Target, an NAD(P)-binding protein from Sistotremastrum (possibly one domain of it): MTAETVWYITGASRGIGLELTRQVISSPSAIVLAAVRDPKSATALQGLTAKGKLHIVQINTSDEESIVAAAAEAEKLLDGKGIDYLLNNAAISTGDDRAFKFDVKNLNSCFATNVVGPALVGREFVHLVEKSEKKTIVNFTSGLSSMALDHGPQITSYSLSKTGVNMLTYKQAKEKPSLTVVALDPGWVRTDMGGPDAWLSTEEAVGFILHTVSALKPEQSGKFIDNKGEIQPW
Binder, an 82-residue minibinder, starting sequence: HPMTPQEFKQSYKALAKIFRVLRKKVKATGDKEKQKRFEELLEAFRKIGEANQYPVKKSAPELKEAVEGLKELAEEAAKLVQ

The predicted pose of the binder on its target:
Amino acid sequence: MTAETVWYITGASRGIGLELTRQVISSPSAIVLAAVRDPKSATALQGLTAKGKLHIVQINTSDEESIVAAAAEAEKLLDGKGIDYLLNNAAISTGDDRAFKFDVKNLNSCFATNVVGPALVGREFVHLVEKSEKKTIVNFTSGLSSMALDHGPQITSYSLSKTGVNMLTYKQAKEKPSLTVVALDPGWVRTDMGGPDAWLSTEEAVGFILHTVSALKPEQSGKFIDNKGEIQPW
Amino acid sequence: HPMTPQEFKQSYKALAKIFRVLRKKVKATGDKEKQKRFEELLEAFRKIGEANQYPVKKSAPELKEAVEGLKELAEEAAKLVQ
Repeated sequence: MTAETVWYITGASRGIGLELTRQVISSPSAIVLAAVRDPKSATALQGLTAKGKLHIVQINTSDEESIVAAAAEAEKLLDGKGIDYLLNNAAISTGDDRAFKFDVKNLNSCFATNVVGPALVGREFVHLVEKSEKKTIVNFTSGLSSMALDHGPQITSYSLSKTGVNMLTYKQAKEKPSLTVVALDPGWVRTDMGGPDAWLSTEEAVGFILHTVSALKPEQSGKFIDNKGEIQPW
Repeated sequence: HPMTPQEFKQSYKALAKIFRVLRKKVKATGDKEKQKRFEELLEAFRKIGEANQYPVKKSAPELKEAVEGLKELAEEAAKLVQ
């Protein structure tokens, strides 16, 4: 009997989240809870061919009550199973801005979705992650989060929020040493957010991500890594 | 002066826009051999971009060599629609 592996993926309706779901569910031993704002309109997910078990579930990661309800729903659906891989993928970008030229509404939106959302998801779902064999949380970040990588002044609000994700990851890993918690840069990917000039297709990027995530070891917990598992500077 | 990480990124983005324009033109030719060659050049172009995704980790000569490679691929792609 092959052990089932449980994945919970936010932002699963499009882009990286959709491709993550598509590739994981091609395994007959996979259980995926693909979490989206509106399951009824998630037609790309509904159309997937699955060898594993796919549940399309509701979550609004900018709404605390929705996150609390989603954790309760996940617990019922899993019927005593834990979550092996919790993937905080849902995020927004508000476009290009600068440290001295930004709209505060955009900065607040980036923090609400990109930092508060994953923080609340982690808080409400951690008991399910602790039940599992893999005990892994992946918080999707960006190379733009890094001062040492020196990407320049553009896209300030988003970059600030992704640096916040790096700190969240560090704190989660220190608080619960039994978990493996990483901040993962997916690379520059041809999605609506990444644009047509990005060098990675979603298929390529997700292939790297899943290989890396499936091979994570406890000593990588609390680290900022790229899609091939290489440790990146903060 | 030595090639900076910012200059590399600007060069990649500028040449990527040229590839987008050329792609439409190559498609309009209806020539499947040219379309296949174009896609090979575009893939090579993207590979150079990915190999240098953290240009702060590269030396100035390495970045200059990468930009020269990007330009050569764009020139080869442009020949397909001349």

The binder sits on a surface built mostly from target loops. At its centre are the target's Trp188 and Trp199, with Arg190, Pro196, Asp197 and Leu200 close by. Leu149, Asp150 and His151 lie to one side, and Asp185, Asp226, Lys228 and Gln232 also take part. It is a mixed site, with broad aromatic and greasy patches beside charged groups of both signs.

Helix 1 of the binder brings Lys9, Tyr12, Ala16 and Arg20. Lys9 hydrogen-bonds to the target's backbone at His151, Tyr12 lies against both tryptophans, Ala16 rests on Asp197, and Arg20 packs on Pro196 and forms a salt bridge with Asp197. Helix 2 brings Arg46, Glu50 and Gln53, which all touch the target's Trp199; Glu50 also packs on Leu200 and pairs with Lys228. Glu43 sits near the target's Glu204, a like charge. In the loop that follows, Tyr54 packs on Leu149 and Gln232 and hydrogen-bonds to Asp185, Val56 packs on Leu149 and Asp150, and Lys57 hydrogen-bonds to Gln232. Both the complexes and the effects described here are computed, by predicting structures and scoring the interface; nothing is measured. Each design below is compared with the parent sequence, meaning the best one so far.

The first design carries p.Arg46Gly. On helix 2, the binder's Arg46 packs on the target's Trp199 and Arg190, although it shares a positive charge with the latter. The edit is expected to hurt badly, and the parent sequence stays. No reliable placement of Gly46 emerges. Glycine has no side chain to cover Trp199, which probably matters more than relief from the like charge.

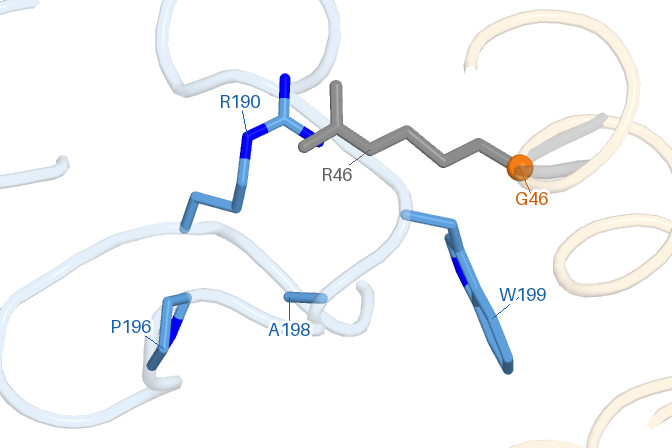
p.Arg46Gly beside the target's Arg190, Pro196, Ala198 and Trp199, with the old side chain in gray, the new residue in orange and the target in blue. Throughout, dashed lines are the polar contacts of just the one model drawn; the text counts only contacts that most of the models share.

The next design puts an aromatic residue at the same place, p.Arg46Trp, where the arginine touches the target's Arg190 and Trp199. On its own this edit is expected to hurt, again by a wide margin, so Arg46 is kept. Yet Trp46 is modelled against the same two target residues. The contacts do not explain the drop.

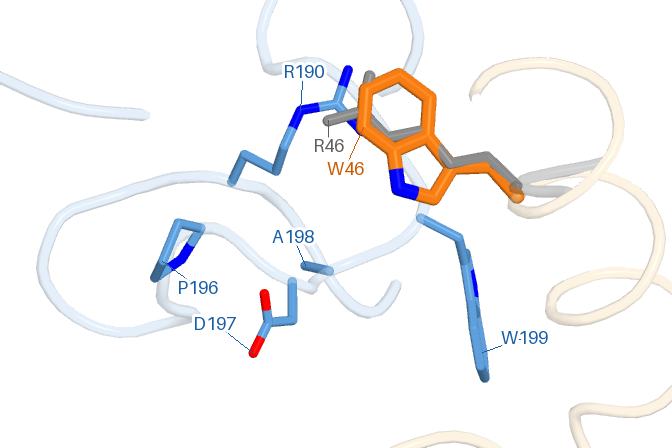
p.Arg46Trp near the target's Arg190, Pro196, Asp197, Ala198 and Trp199.

With p.Arg46Met, the charged side chain over the target's Trp199 and Arg190 gives way to a flexible, uncharged one. Here too the prediction is much poorer than for the parent sequence, which is unchanged. Met46 has no dependable position in the model. Losing the charge does not rescue the site, and the contacts say no more than that.

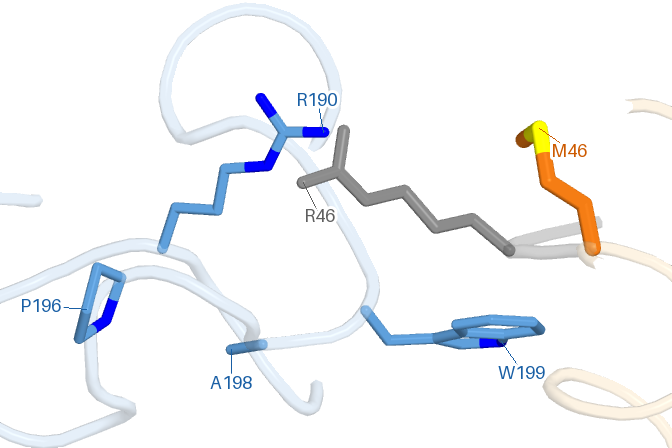
p.Arg46Met near the target's Arg190, Pro196, Ala198 and Trp199.

p.Arg46Phe tries a smaller aromatic ring at the spot where Arg46 meets the target's Trp199 and Arg190. This edit is expected to hurt severely, and Arg46 remains. The model does not settle on a trustworthy pose for Phe46. An aromatic ring is evidently not enough by itself in this parent sequence, though the reason is unclear.

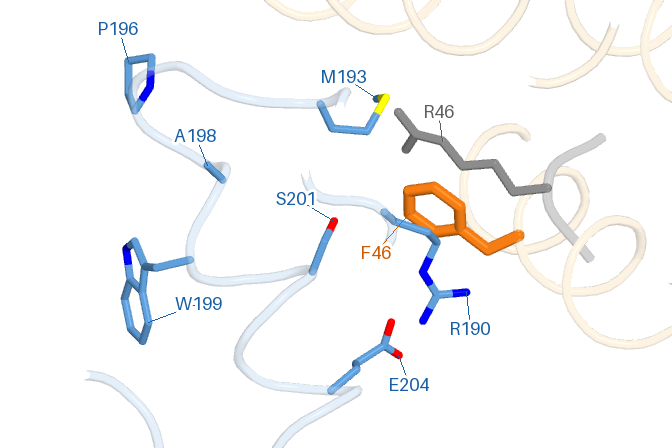
p.Arg46Phe near the target's Arg190, Met193, Pro196, Ala198, Trp199, Ser201 and Glu204.

Three edits come together in the next design: p.Gln35Glu + p.Arg46Trp + p.Leu70Met. Arg46 makes the contacts already described, while Gln35 on helix 2 and Leu70 on helix 3 have no lasting contact with the target. The combination is expected to help, and all three edits are carried into the parent sequence. Trp46 packs on the target's Arg190 and Trp199, and residues 35 and 70 still stay clear of the target. Since p.Arg46Trp alone does poorly, the gain seems to depend on its company; any effect of the other two edits would have to be indirect, and which of them matters is not resolved.

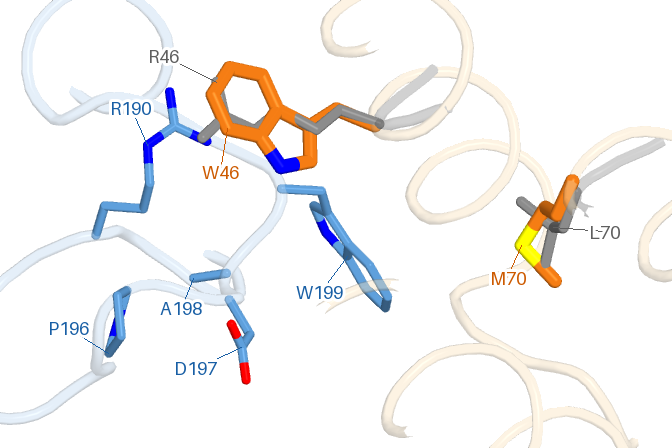
p.Arg46Trp and p.Leu70Met, with the target's Arg190, Pro196, Asp197, Ala198 and Trp199.

The following design is p.Trp46Val + p.Gly49Trp + p.Lys57Gln. In the parent sequence Trp46 covers the target's Trp199 and Arg190, Gly49 only grazes Trp199, and Lys57 hydrogen-bonds to the target's Gln232. Together the edits are expected to hurt a great deal, and none is kept. All three new residues lack a believable placement. One likely factor is size, with a small side chain where a large one packs and a large one where there is almost none, but the edits cannot be judged separately.

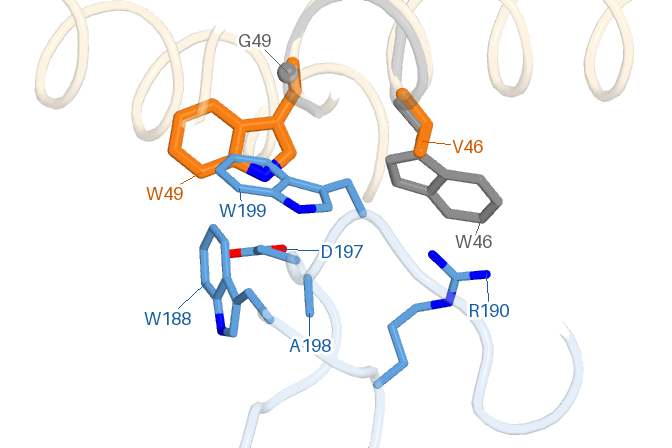
p.Trp46Val and p.Gly49Trp, laid onto the parent pose, with the target's Trp188, Arg190, Asp197, Ala198 and Trp199.

On helix 1, a design combines p.Lys9Arg + p.Tyr12Asn + p.Arg20Lys. Lys9 now hydrogen-bonds to the target's backbone at Asp150 and His151. Tyr12 packs on Trp188 and Trp199 and hydrogen-bonds to the backbone of Asp197, while Arg20 packs on Pro196 and pairs with Asp197. The set is expected to hurt heavily, so the parent sequence holds. None of the three new side chains is placed with confidence. Two edits keep their positive charge, whereas p.Tyr12Asn removes an aromatic ring facing two tryptophans; that makes it a plausible culprit, not a proven one.

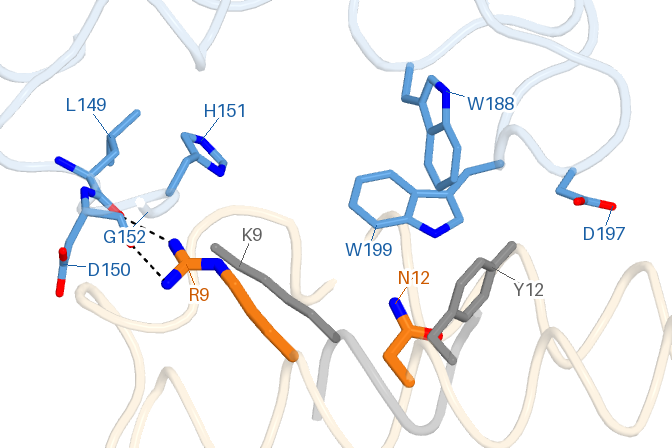
p.Lys9Arg and p.Tyr12Asn near the target's Leu149, Asp150, His151, Gly152, Trp188, Asp197 and Trp199.

p.Gly49Ala is about the smallest edit possible, adding one methyl group on helix 2 where Gly49 just brushes the target's Trp199. It is nonetheless expected to hurt strongly, and Gly49 stays. Ala49 gets no firm position in the model. Tight space beside Trp199 could account for this, though the contacts do not show it directly.

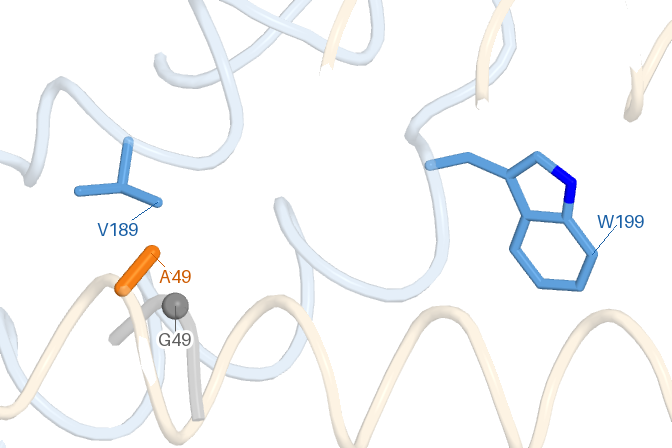
p.Gly49Ala near the target's Val189 and Trp199.

Next comes p.Lys9Leu, which swaps a charged side chain near the start of helix 1 for a greasy one. Lys9 hydrogen-bonds to the target's backbone at Asp150 and His151, and those bonds are given up. The edit is expected to help, and Leu9 joins the parent sequence. It makes only light contact with the target's His151 and Trp199, but elsewhere the binder's Lys13 now packs on Trp188 and Tyr54 gains contact with Asp226. A nonpolar side chain may suit the edge of Trp199 better than a charge that must shed water to bond there.

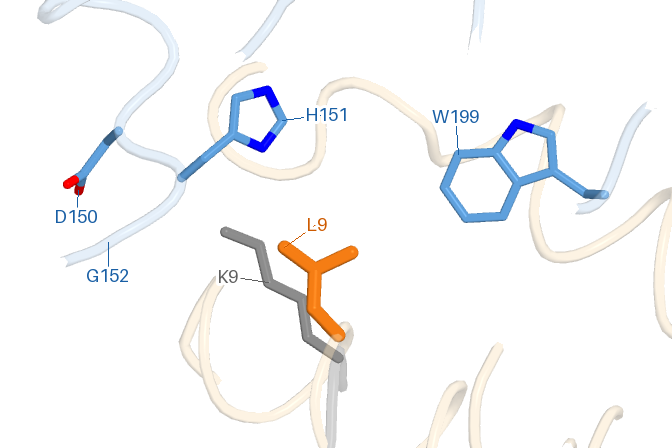
p.Lys9Leu near the target's Asp150, His151, Gly152 and Trp199.

Also near the start of helix 1, p.Gln6Arg replaces a neutral polar residue that has no settled contact with the target. The edit is expected to make no real difference, so Gln6 is retained. Arg6 reaches the target's Gly152 and Pro153, but only just. Neither residue offers a charge for arginine to pair with, which fits the flat result.

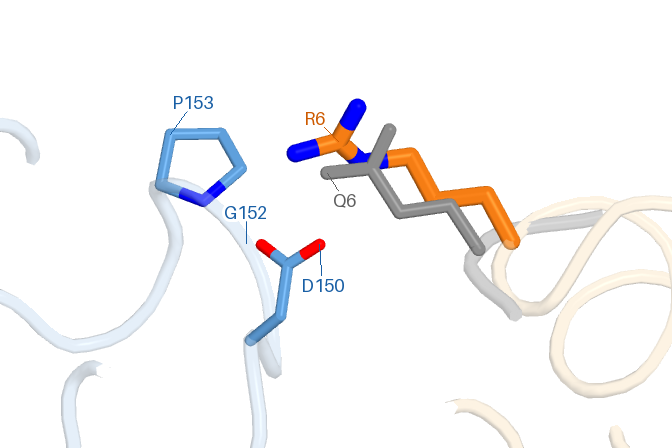
p.Gln6Arg near the target's Asp150, Gly152 and Pro153.

The next design spans three regions with p.Arg20Pro + p.Glu50Gly + p.Tyr54Arg. Arg20 pairs with the target's Asp197 and packs on Pro196. Glu50 pairs with Lys228 and packs on Trp199 and Leu200, and Tyr54 packs on Leu149, Asp226 and Gln232 while hydrogen-bonding to Asp185. Jointly the edits are expected to hurt very much, and all are dropped. No replacement has a credible pose. Two side chains that form salt bridges are gone, and proline tends to disrupt a helix, so several causes are possible at once.

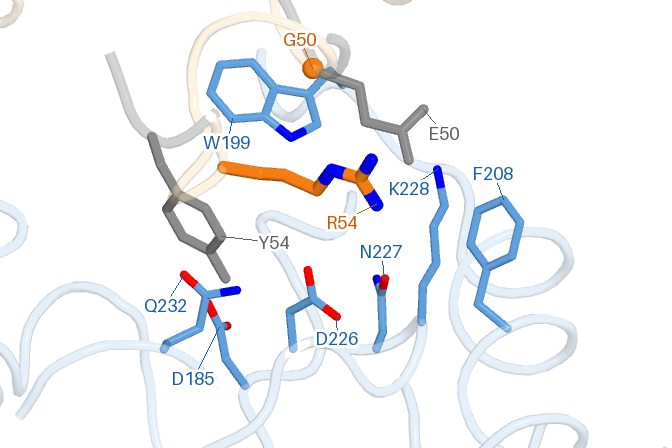
p.Glu50Gly and p.Tyr54Arg, laid onto the parent pose, with the target's Asp185, Trp199, Phe208, Asp226, Asn227, Lys228 and Gln232.

p.Lys17Arg exchanges one positive side chain for another on helix 1, where Lys17 lightly touches the target's Asp197. The design is expected to perform about as well as the parent sequence, which is left alone. Arg17 keeps no lasting contact. So faint a touch probably contributed little in the first place.

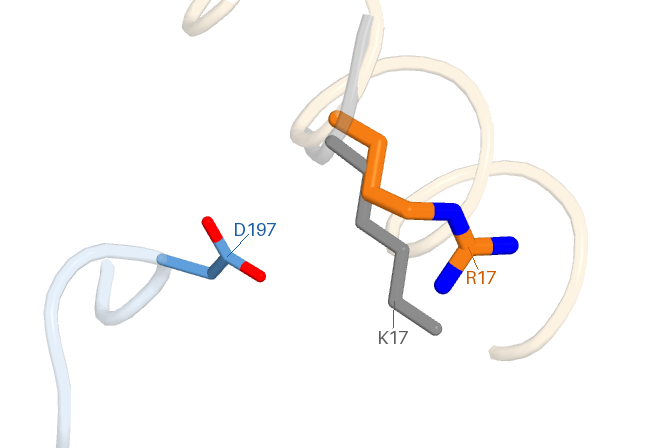
p.Lys17Arg near the target's Asp197.

Another triple follows: p.Tyr12Gln + p.Glu50Ile + p.Val56Ala. Tyr12 and Glu50 have the contacts given above, and Val56 packs on the target's Leu149. The design is expected to hurt, and the deficit is large; the parent sequence stands. This time the new residues are placed. Gln12 still packs on Trp199 but loses Trp188 and the bond to the backbone of Asp197, Ile50 keeps Trp199 and Leu200 but not the salt bridge with Lys228, and Ala56 still meets Leu149. Lys13 also leaves Trp188. The lost polar and aromatic contacts are the likeliest explanation, with their shares unknown.

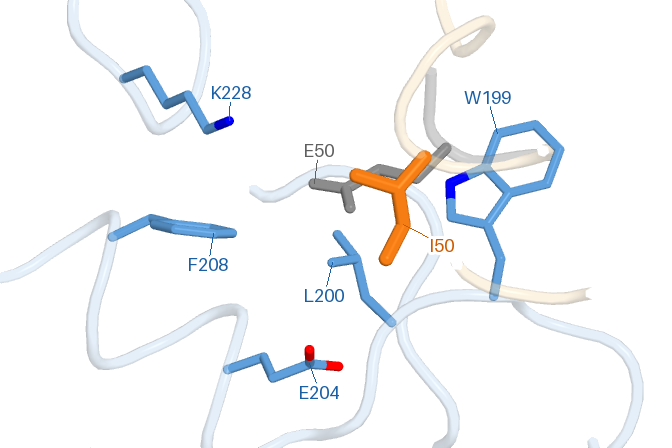
p.Glu50Ile near the target's Trp199, Leu200, Glu204, Phe208 and Lys228.

p.Tyr12Glu + p.Lys13Arg + p.Val56Ile alters two neighbours on helix 1 and one loop residue. Tyr12 meets both target tryptophans and the backbone of Asp197, Lys13 packs on Trp188, and Val56 on Leu149. The trio is expected to hurt sharply, and nothing is carried forward. The model gives no secure position for any of them. p.Tyr12Glu puts a negative charge near the target's Asp197 in place of an aromatic ring, a likely source of trouble, though the other edits are not excluded.

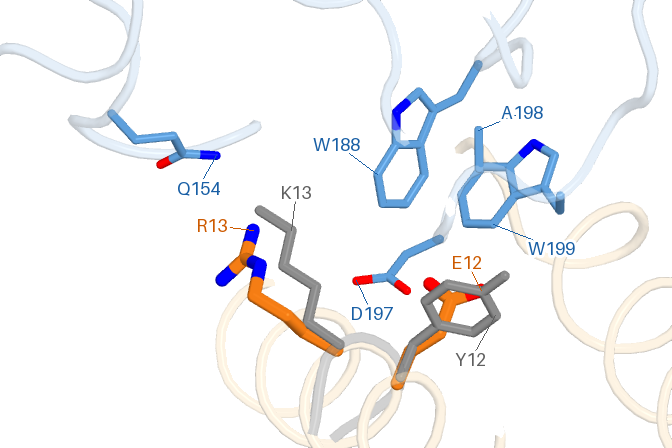
p.Tyr12Glu and p.Lys13Arg, laid onto the parent pose, with the target's Gln154, Trp188, Asp197, Ala198 and Trp199.

p.Gln6Met returns to the start of helix 1, where Gln6 makes no steady contact. The edit is expected to leave things much as they are, and Gln6 stays. Met6 skims the target's His151, Gly152 and Pro153, while Lys13 gives up its packing on Trp188. The weak gain and the loss may roughly cancel.

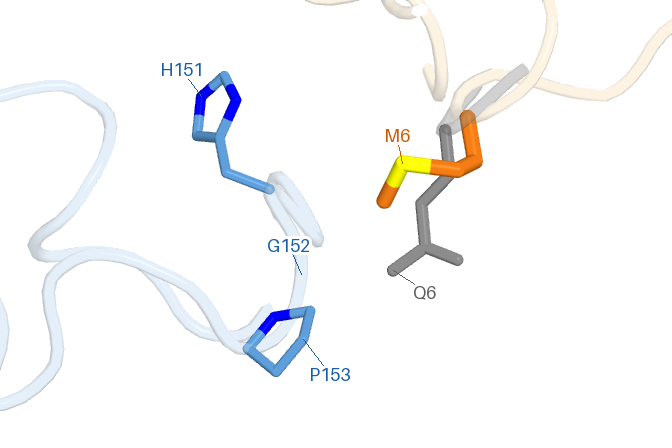
p.Gln6Met near the target's His151, Gly152 and Pro153.

A further design joins p.Ala16Val + p.Glu50Gln + p.Tyr54Leu. Ala16 packs on the target's Asp197, Glu50 pairs with Lys228 beside Trp199 and Leu200, and Tyr54 touches Leu149, Asp226 and Gln232 and hydrogen-bonds to Asp185. The combination is expected to hurt markedly, so the parent sequence does not change. None of the new side chains is reliably positioned. Glutamine lacks the charge to pair with Lys228 and leucine cannot hydrogen-bond to Asp185, which may both count, but no single edit can be blamed.

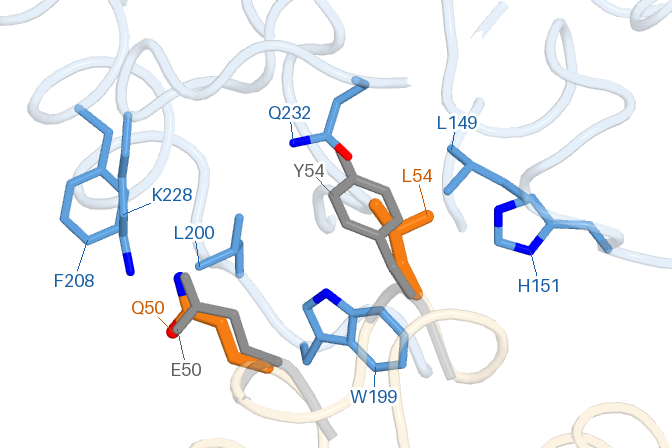
p.Glu50Gln and p.Tyr54Leu, laid onto the parent pose, with the target's Leu149, His151, Trp199, Leu200, Phe208, Lys228 and Gln232.

The best sequence overall is therefore the start with p.Lys9Leu + p.Gln35Glu + p.Arg46Trp + p.Leu70Met, and it is predicted to be far better than the starting sequence: HPMTPQEFLQSYKALAKIFRVLRKKVKATGDKEKEKRFEELLEAFWKIGEANQYPVKKSAPELKEAVEGMKELAEEAAKLVQ

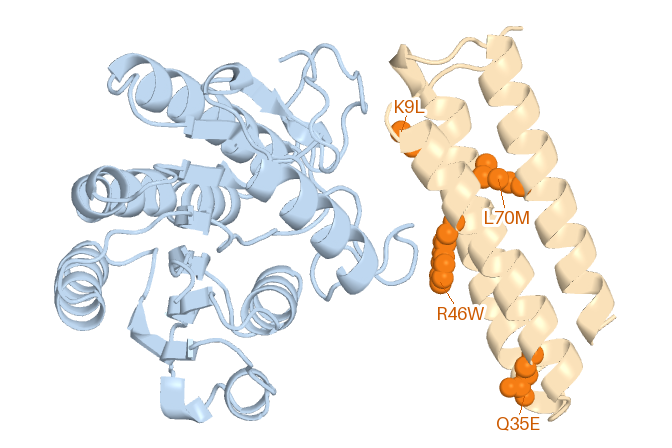
The whole final complex, with the target in pale blue, the binder in pale orange and the side chains that differ from the start as orange spheres.

What this target wants, as far as the predictions go, is an aromatic and greasy centre framed by matched charges. At position 12 they favor tyrosine, which covers the target's Trp188 and Trp199 and bonds to the backbone of Asp197; asparagine, glutamine and glutamate all appear in poor designs, though always with other edits. At position 46 they favor a large aromatic, tryptophan, over Trp199 and Arg190, but only in the right background: alone it fails, as do glycine, methionine and phenylalanine. Position 49 should stay glycine, since even alanine by itself is expected to hurt.

Around that centre, the predictions favor an acid at position 50 to pair with the target's Lys228, arginine at 20 to pair with Asp197, and tyrosine at 54 to reach Leu149 and Asp185. Small alanine at 16, valine at 56 and lysine at 57 also belong to the favored interface. Every replacement at these six positions does badly, but only in combinations, so their separate weights remain open. Leucine is preferred to lysine at position 9, where light nonpolar contact seems to serve better than a charged side chain. Positions 6 and 17, at the margin, tolerate the changes tried and offer little to gain. The things to avoid are added bulk at 49, an acid at 12 near Asp197, and giving up several anchoring side chains at once.